A nanobody against bacterial glycine cleavage system H protein

Target, bacterial glycine cleavage system H protein: MRPQDRSYLESHEWALLEDNIAIIGITDFAVEQLGELVFLELPETGITVDRGDTLGEIESVKAVSEFYSPVAGTVTEVNAGLPDALEPLQENPLDKGWLVKIQVQDATAVEGLLDAAGYEEVVSTQS

Starting nanobody: QVQLQESGGGLVQAGGSLRLSCAASGYTVSKRAMGWYRQAPGKEREFVAAILSLGRTLYADSVKGRFTISRDNAKNTVYLQMNSLKPEDTAVYYCAASRFSVEDPDYWGQGTQVTVSS

Computed backbone of the complex, before any changes:
Amino acid sequence: MRPQDRSYLESHEWALLEDNIAIIGITDFAVEQLGELVFLELPETGITVDRGDTLGEIESVKAVSEFYSPVAGTVTEVNAGLPDALEPLQENPLDKGWLVKIQVQDATAVEGLLDAAGYEEVVSTQS
Amino acid sequence: QVQLQESGGGLVQAGGSLRLSCAASGYTVSKRAMGWYRQAPGKEREFVAAILSLGRTLYADSVKGRFTISRDNAKNTVYLQMNSLKPEDTAVYYCAASRFSVEDPDYWGQGTQVTVSS
């Protein structure tokens, strides 16, 4: 079971809500499906997004994917070192490989998203 | 709910051009990756081109410089302009949409036949 402290999208993003900040990344399943990562594009800080908007792009030796925001809010921080050194994303996507931080209004920002059990169902239908 | 409808296929002489269209419903072409694939008789379906939500375009090596993918967000439609067509471009062309990776589409159109005579 993947961490139960966060919410998930069917497109394999996770959102960990700490107070008014949602930390966003992709799951280890997504990284496994992509394979060896070669490119990451992160958004600029200060942009405002709606739930489901594109935040950036991830490319591997065999696949190109986009990643989407689980929440509405304002991007306040990006993991700026990742595009230059992808190992934290490749090896630890659920922790050191976080991608962006989004300022949200309150805890309702993650309502309706999958919990860990719901995400495990998604993974089971795609493996 | 997602429906992708291709049009614009047909018979064309080698060296000619065609423009394929893919009208989408239940899916917003500007907010997700959209692509074109093709399948010749007896072959596996292969990637042709994609346009990502932020506008980046991707092409198979065999079509670079000859094909151009574009979209019209107001019409919710994706296009494939195919120039300098060759007999080996003969195939059924499919519009496709992906929820995750471009290489593994989730939704497919019915396909439109393109035949290039020598």

The site centred on the target's strand residues Ala63 to Glu66 and Tyr68, with the acidic Asp53, Glu57 and Glu59 nearby and a patch formed by His12, Ala30 and Leu34. Numbering is sequential along each chain and follows no antibody scheme. All structures and outcomes here were computed by a model, and none was measured.

The first candidate, with methionine in place of Arg56 in CDR2 and valine in place of Ser101 in CDR3, scored far below the starting design. Arg56 had formed salt bridges with the target's Glu57 and Glu59, whereas Ser101 only grazed the surface. No reliable pose emerged, plausibly because methionine cannot pair with acids, though valine may have contributed.

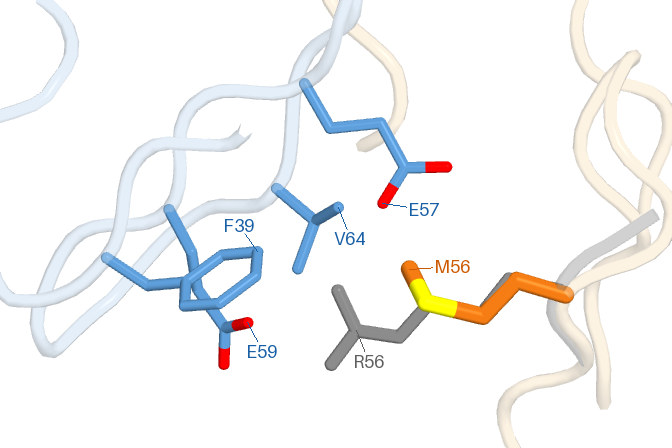
Methionine in place of Arg56, overlaid on the earlier pose near target Glu57 and Glu59, with the old side chain gray, the new one orange and target residues blue. The close-ups each come from a single predicted structure, whose polar contacts are dashed; only those that persist from model to model count as bonds in the text.

Phenylalanine in place of Leu54 in CDR2, with glutamine in place of Glu103 in CDR3, was predicted to boost binding. Both kept their predecessors' contacts, Phe54 with the target's Thr54 and Gln103 with its Ala63 and Val64 backbone. The nanobody's Lys31 gained a backbone hydrogen bond to target Thr54. Shedding a negative charge may have suited this acidic target, but neither swap was tested alone. This became the current lead.

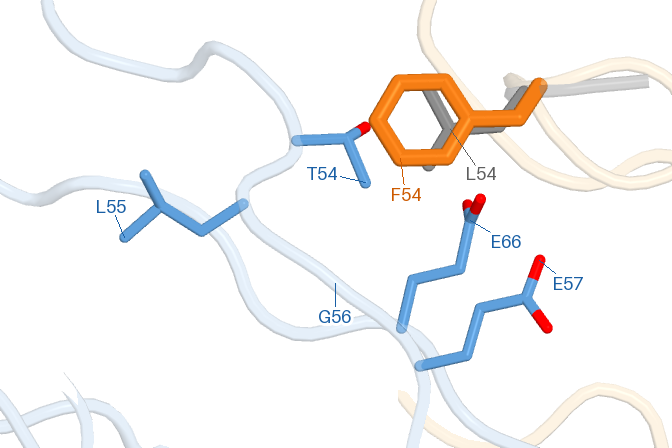
Phenylalanine in place of Leu54, near target Thr54, Leu55 and Gly56.

With aspartate in place of Ser53 in CDR2, the modelled interface deteriorated sharply. The serine had hydrogen-bonded to the target's Thr54 and Glu66, and the candidate could not be placed with confidence. A carboxylate beside that glutamate would probably be repelled and would lack the hydroxyl's ability to donate a hydrogen bond.

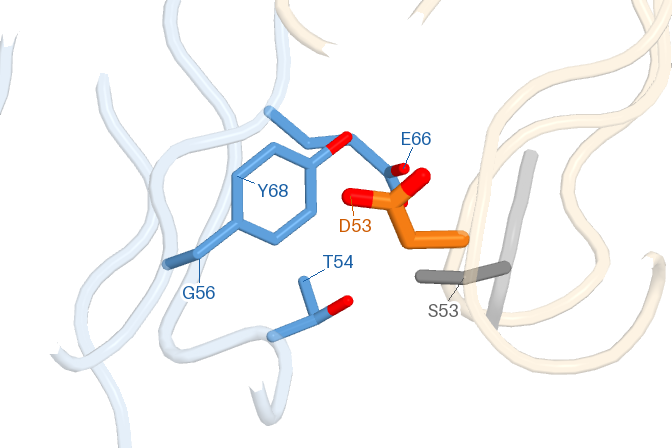
Aspartate in place of Ser53, overlaid on the earlier pose near target Thr54 and Glu66.

Asparagine in place of Arg56 and aspartate in place of Phe100 in CDR3 made a much poorer predicted binder. The model found no dependable pose. The swaps removed both the arginine's salt bridges and the ring that had rested against the target's His12, Ala30 and Leu34, and either loss might have been enough.

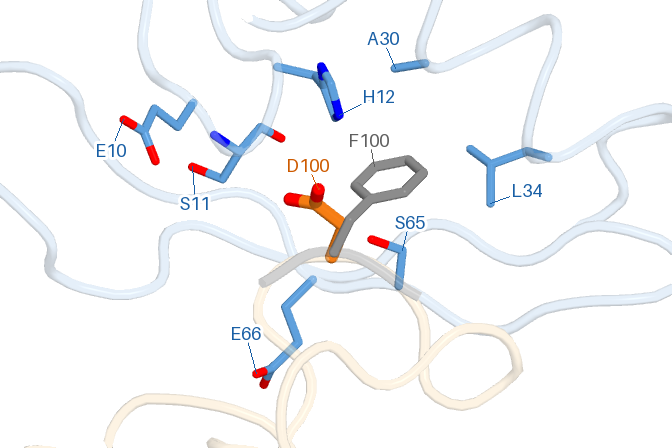
Aspartate in place of Phe100, overlaid on the earlier pose near target His12, Ala30 and Leu34.

Isoleucine in place of Ala33 in CDR1 was expected to enhance affinity greatly. Alanine had offered a backbone hydrogen bond to the target's Glu66, whereas isoleucine lay against Ser65 and Glu66. The nanobody's Leu52 now also touched that glutamate, and Phe100 gained a backbone-to-backbone hydrogen bond with it. The larger, branched side chain probably filled spare room and settled the loops against the strand. This candidate became the current lead.

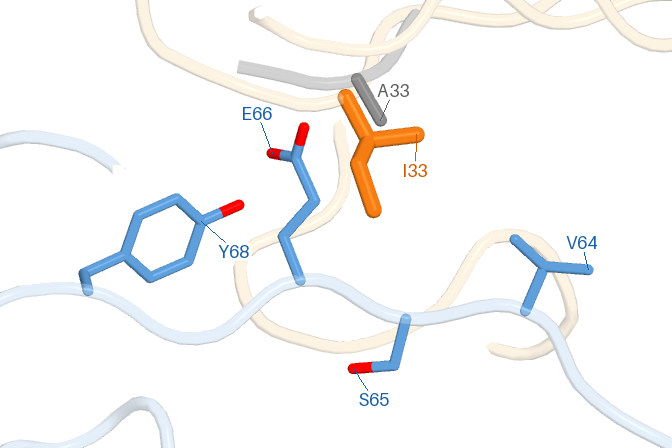
Isoleucine in place of Ala33, near target Ser65 and Glu66.

A candidate with alanine back in place of Ile33 and isoleucine in place of Gln103 scored far below the current lead. The packing of nanobody residues 33 and 52 against the target's Glu66 disappeared. Ile103 still touched target Ala63 but lost glutamine's hydrogen bond to the Val64 backbone. Undoing the earlier gain could explain much of the drop, so the cost of Ile103 remained unclear.

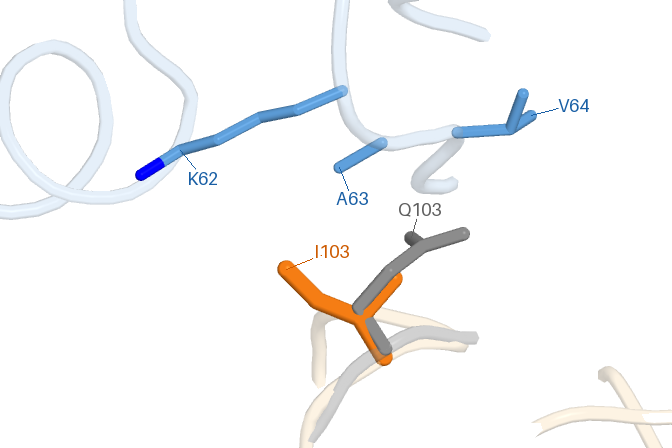
Isoleucine in place of Gln103, near target Ala63 and Val64.

Leucine in place of Arg99 in CDR3 left predicted binding about the same. A salt bridge to the target's Glu10 gave way to packing against its Ser11, suggesting that the charge pair was dispensable or that the new contact compensated. The current lead kept its arginine.

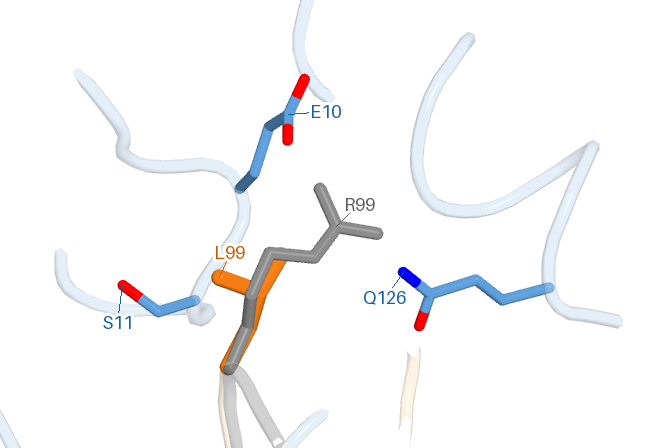
Leucine in place of Arg99, near target Glu10 and Ser11.

Glutamine in place of Ser53 was predicted to diminish binding greatly. The longer side chain reached the target's Gly52, Asp53 and Tyr68 and still bonded to Thr54, but serine's side-chain hydrogen bond to Glu66 was gone. The nanobody's Ile33 also lost its packing on the strand, and Leu52 its contact with target Glu57. The extra bulk seems to have displaced these neighbours.

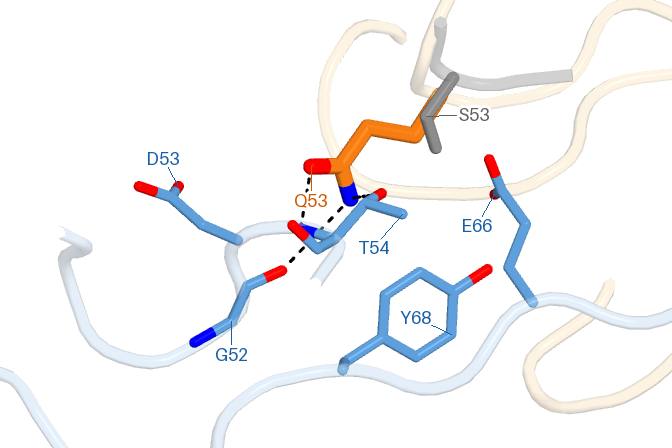
Glutamine in place of Ser53, near target Gly52, Thr54, Glu66 and Tyr68.

The modelled interface deteriorated badly with aspartate in place of Leu58 in CDR2 and glycine in place of Ser98 in CDR3. Leucine had leaned on the target's Val64, which aspartate hardly reached, and glycine lost serine's faint touch on target Tyr68. Losing hydrophobic cover for the valine was one likely cost, and a looser CDR3 may have been another.

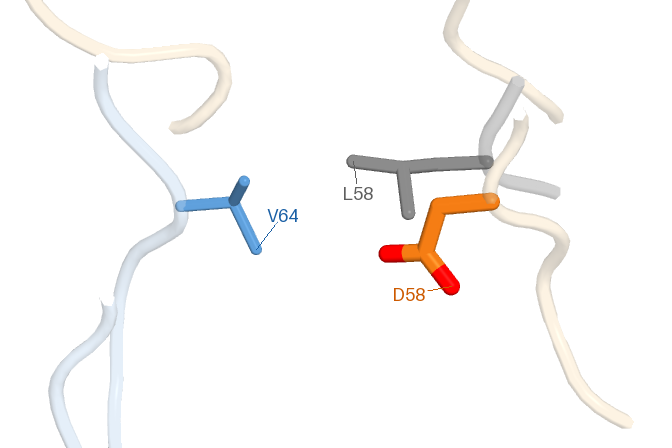
Aspartate in place of Leu58, near target Val64.

Histidine in place of Phe100, together with glutamine in place of Ser101, gave a poorer predicted binder. His100 kept the backbone hydrogen bonds to the target's Ser65 and Glu66 but no longer packed against His12, Ala30 or Leu34. Gln101 touched target Ser65 as serine had. The smaller, more polar ring was the likelier cause, though it was not isolated.

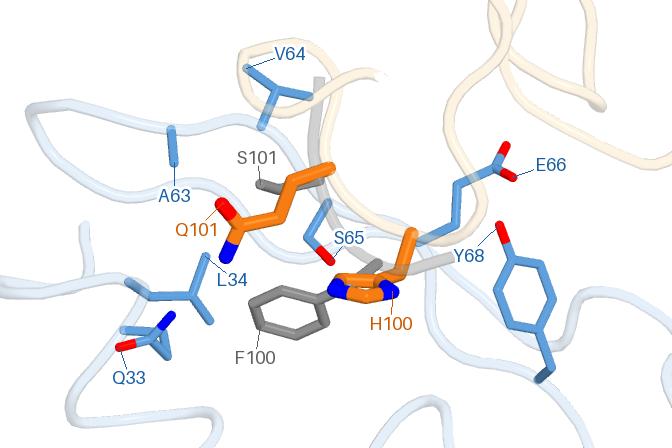
Histidine in place of Phe100 and glutamine in place of Ser101, near target Leu34, Ser65 and Glu66.

Isoleucine in place of both Leu52 in CDR2 and Phe100 was expected to reduce affinity considerably. Ile52 kept contact with the target's Glu57 but lost Glu66. Ile100 touched target Ser11 instead of the His12, Ala30 and Leu34 patch, and gave up the backbone hydrogen bond to Ser65. Hydrophobicity alone apparently could not preserve the fit, even with new contacts from the nanobody's Phe54.

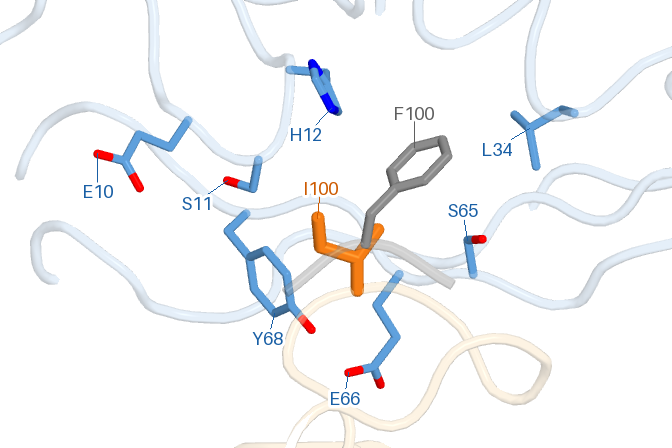
Isoleucine in place of Phe100, near target Ser11, His12 and Leu34.

Leucine in place of Ser53 and asparagine in place of Ser98 scored far below the current lead. No trustworthy pose was obtained. Leucine could not supply the hydroxyl's hydrogen bonds to the target's Thr54 and Glu66, and it probably crowded that space. Ser98 had made little contact, but an effect of asparagine on the loop could not be excluded.

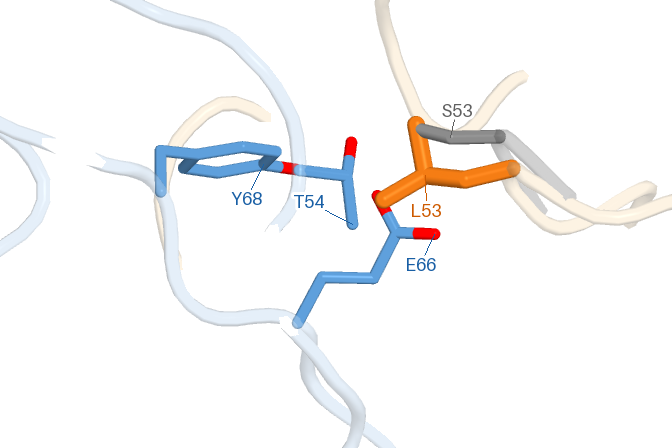
Leucine in place of Ser53, overlaid on the earlier pose near target Thr54, Glu66 and Tyr68.

With tryptophan in place of Phe100 and methionine in place of Ser101, the modelled interface improved. Tryptophan held the target's His12, Ala30 and Leu34 and extended its packing to Ser11, Gln33 and Ser65, keeping the backbone bond to Glu66 but not the one to Ser65. Methionine added contact with target Ala63. Both larger side chains probably buried more surface, and they entered the current lead together.

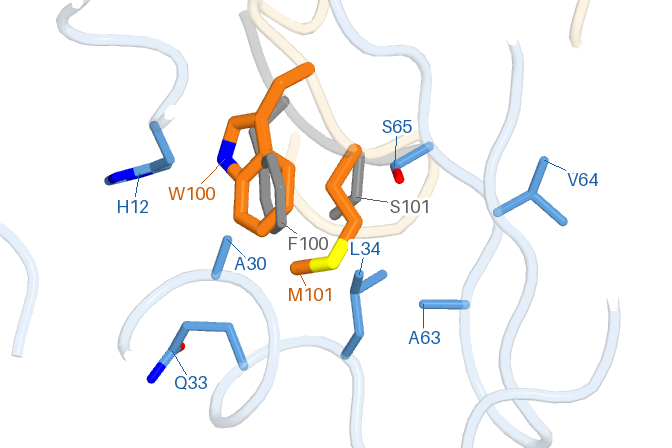
Tryptophan in place of Phe100 and methionine in place of Ser101, near target His12, Gln33, Leu34 and Ala63.

Threonine in place of Lys31 in CDR1, with tyrosine in place of Arg56, was predicted to diminish binding severely. The lysine had paired with the target's Asp53, and the arginine with its Glu57 and Glu59. With both charges removed, the model could not settle on a pose, consistent with those salt bridges helping to orient the nanobody.

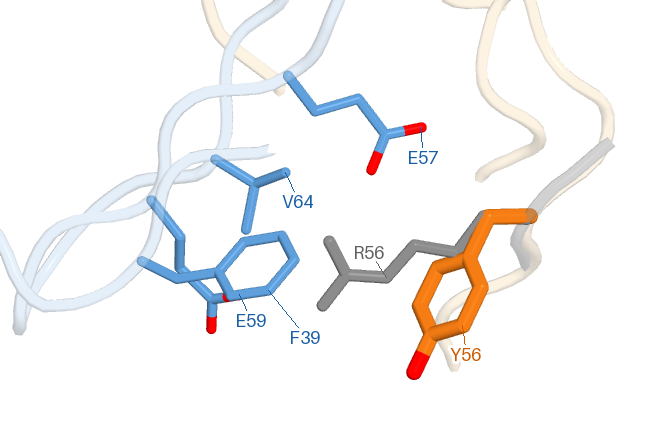
Tyrosine in place of Arg56, overlaid on the earlier pose near target Glu57 and Glu59.

A candidate carrying asparagine in place of Lys31 and histidine in place of Trp100 was a far poorer predicted binder. Asparagine lost the salt bridge to the target's Asp53 and only brushed Thr54 and Tyr68. Histidine touched target His12 and hydrogen-bonded to Gln33 but left Ala30 and Leu34 uncovered. The new polar contact apparently did not offset the combined losses.

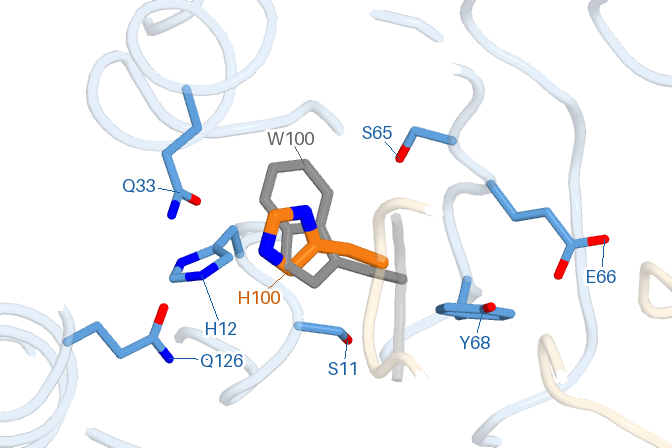
Histidine in place of Trp100, near target Ser11, His12 and Gln33.

Threonine in place of Val102 in CDR3 scored below the current lead. It retained valine's packing and backbone pairing with the target's Val64 and added a hydrogen bond to that residue's backbone. The nanobody's Gln103, however, lost its own bond there, so the hydroxyl may simply have displaced it while making a hydrophobic contact more polar.

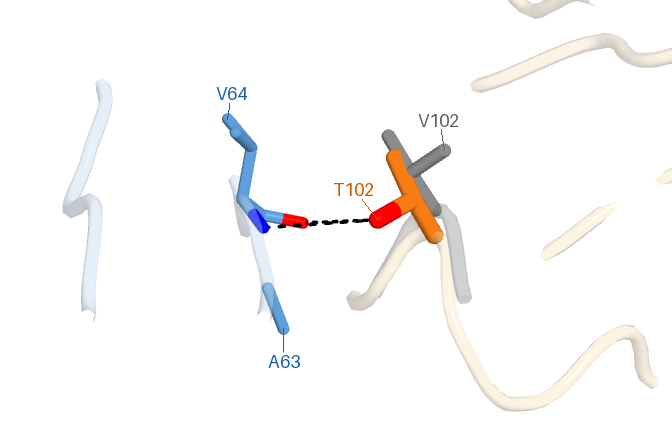
Threonine in place of Val102, near target Ala63 and Val64.

The best design carried Ile33, Phe54, Trp100, Met101 and Gln103. It scored far above the starting nanobody, and its interface was predicted with confidence.

Final nanobody: QVQLQESGGGLVQAGGSLRLSCAASGYTVSKRIMGWYRQAPGKEREFVAAILSFGRTLYADSVKGRFTISRDNAKNTVYLQMNSLKPEDTAVYYCAASRWMVQDPDYWGQGTQVTVSS

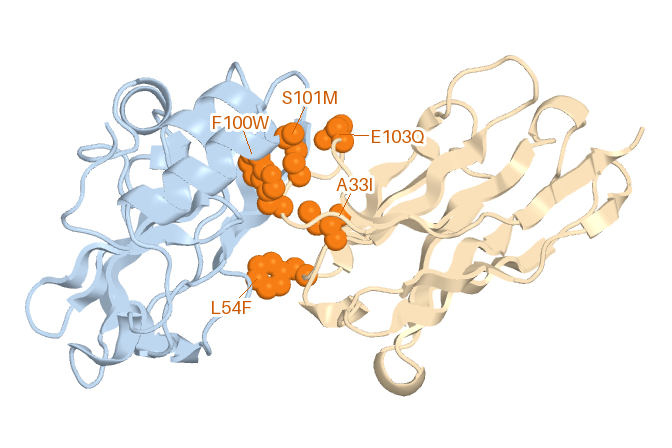
The whole final complex, with the target pale blue, the nanobody pale orange and the side chains that differ from the start as orange spheres.

The predictions favored a binder that paired its CDR3 backbone with the target's Val64 and Glu66 and packed closely around that strand. The clearest single gain was isoleucine at nanobody position 33. Position 53 suited a small hydroxyl bonding to target Thr54 and Glu66, and position 102 suited valine over threonine.

Evidence from combined swaps favored a large aromatic at nanobody position 100, covering target His12, Ala30 and Leu34. It also supported positive charges at 31 and 56 facing the target's acids, and leucines at 52 and 58. Phe54 with Gln103, and Met101 with Trp100, were supported only as pairs, while position 99 accepted arginine or leucine. The changes the predictions argued against were enlarging Ser53, putting a smaller or polar side chain at 100, removing the charges at 31 and 56, and adding aspartate against this already acidic surface.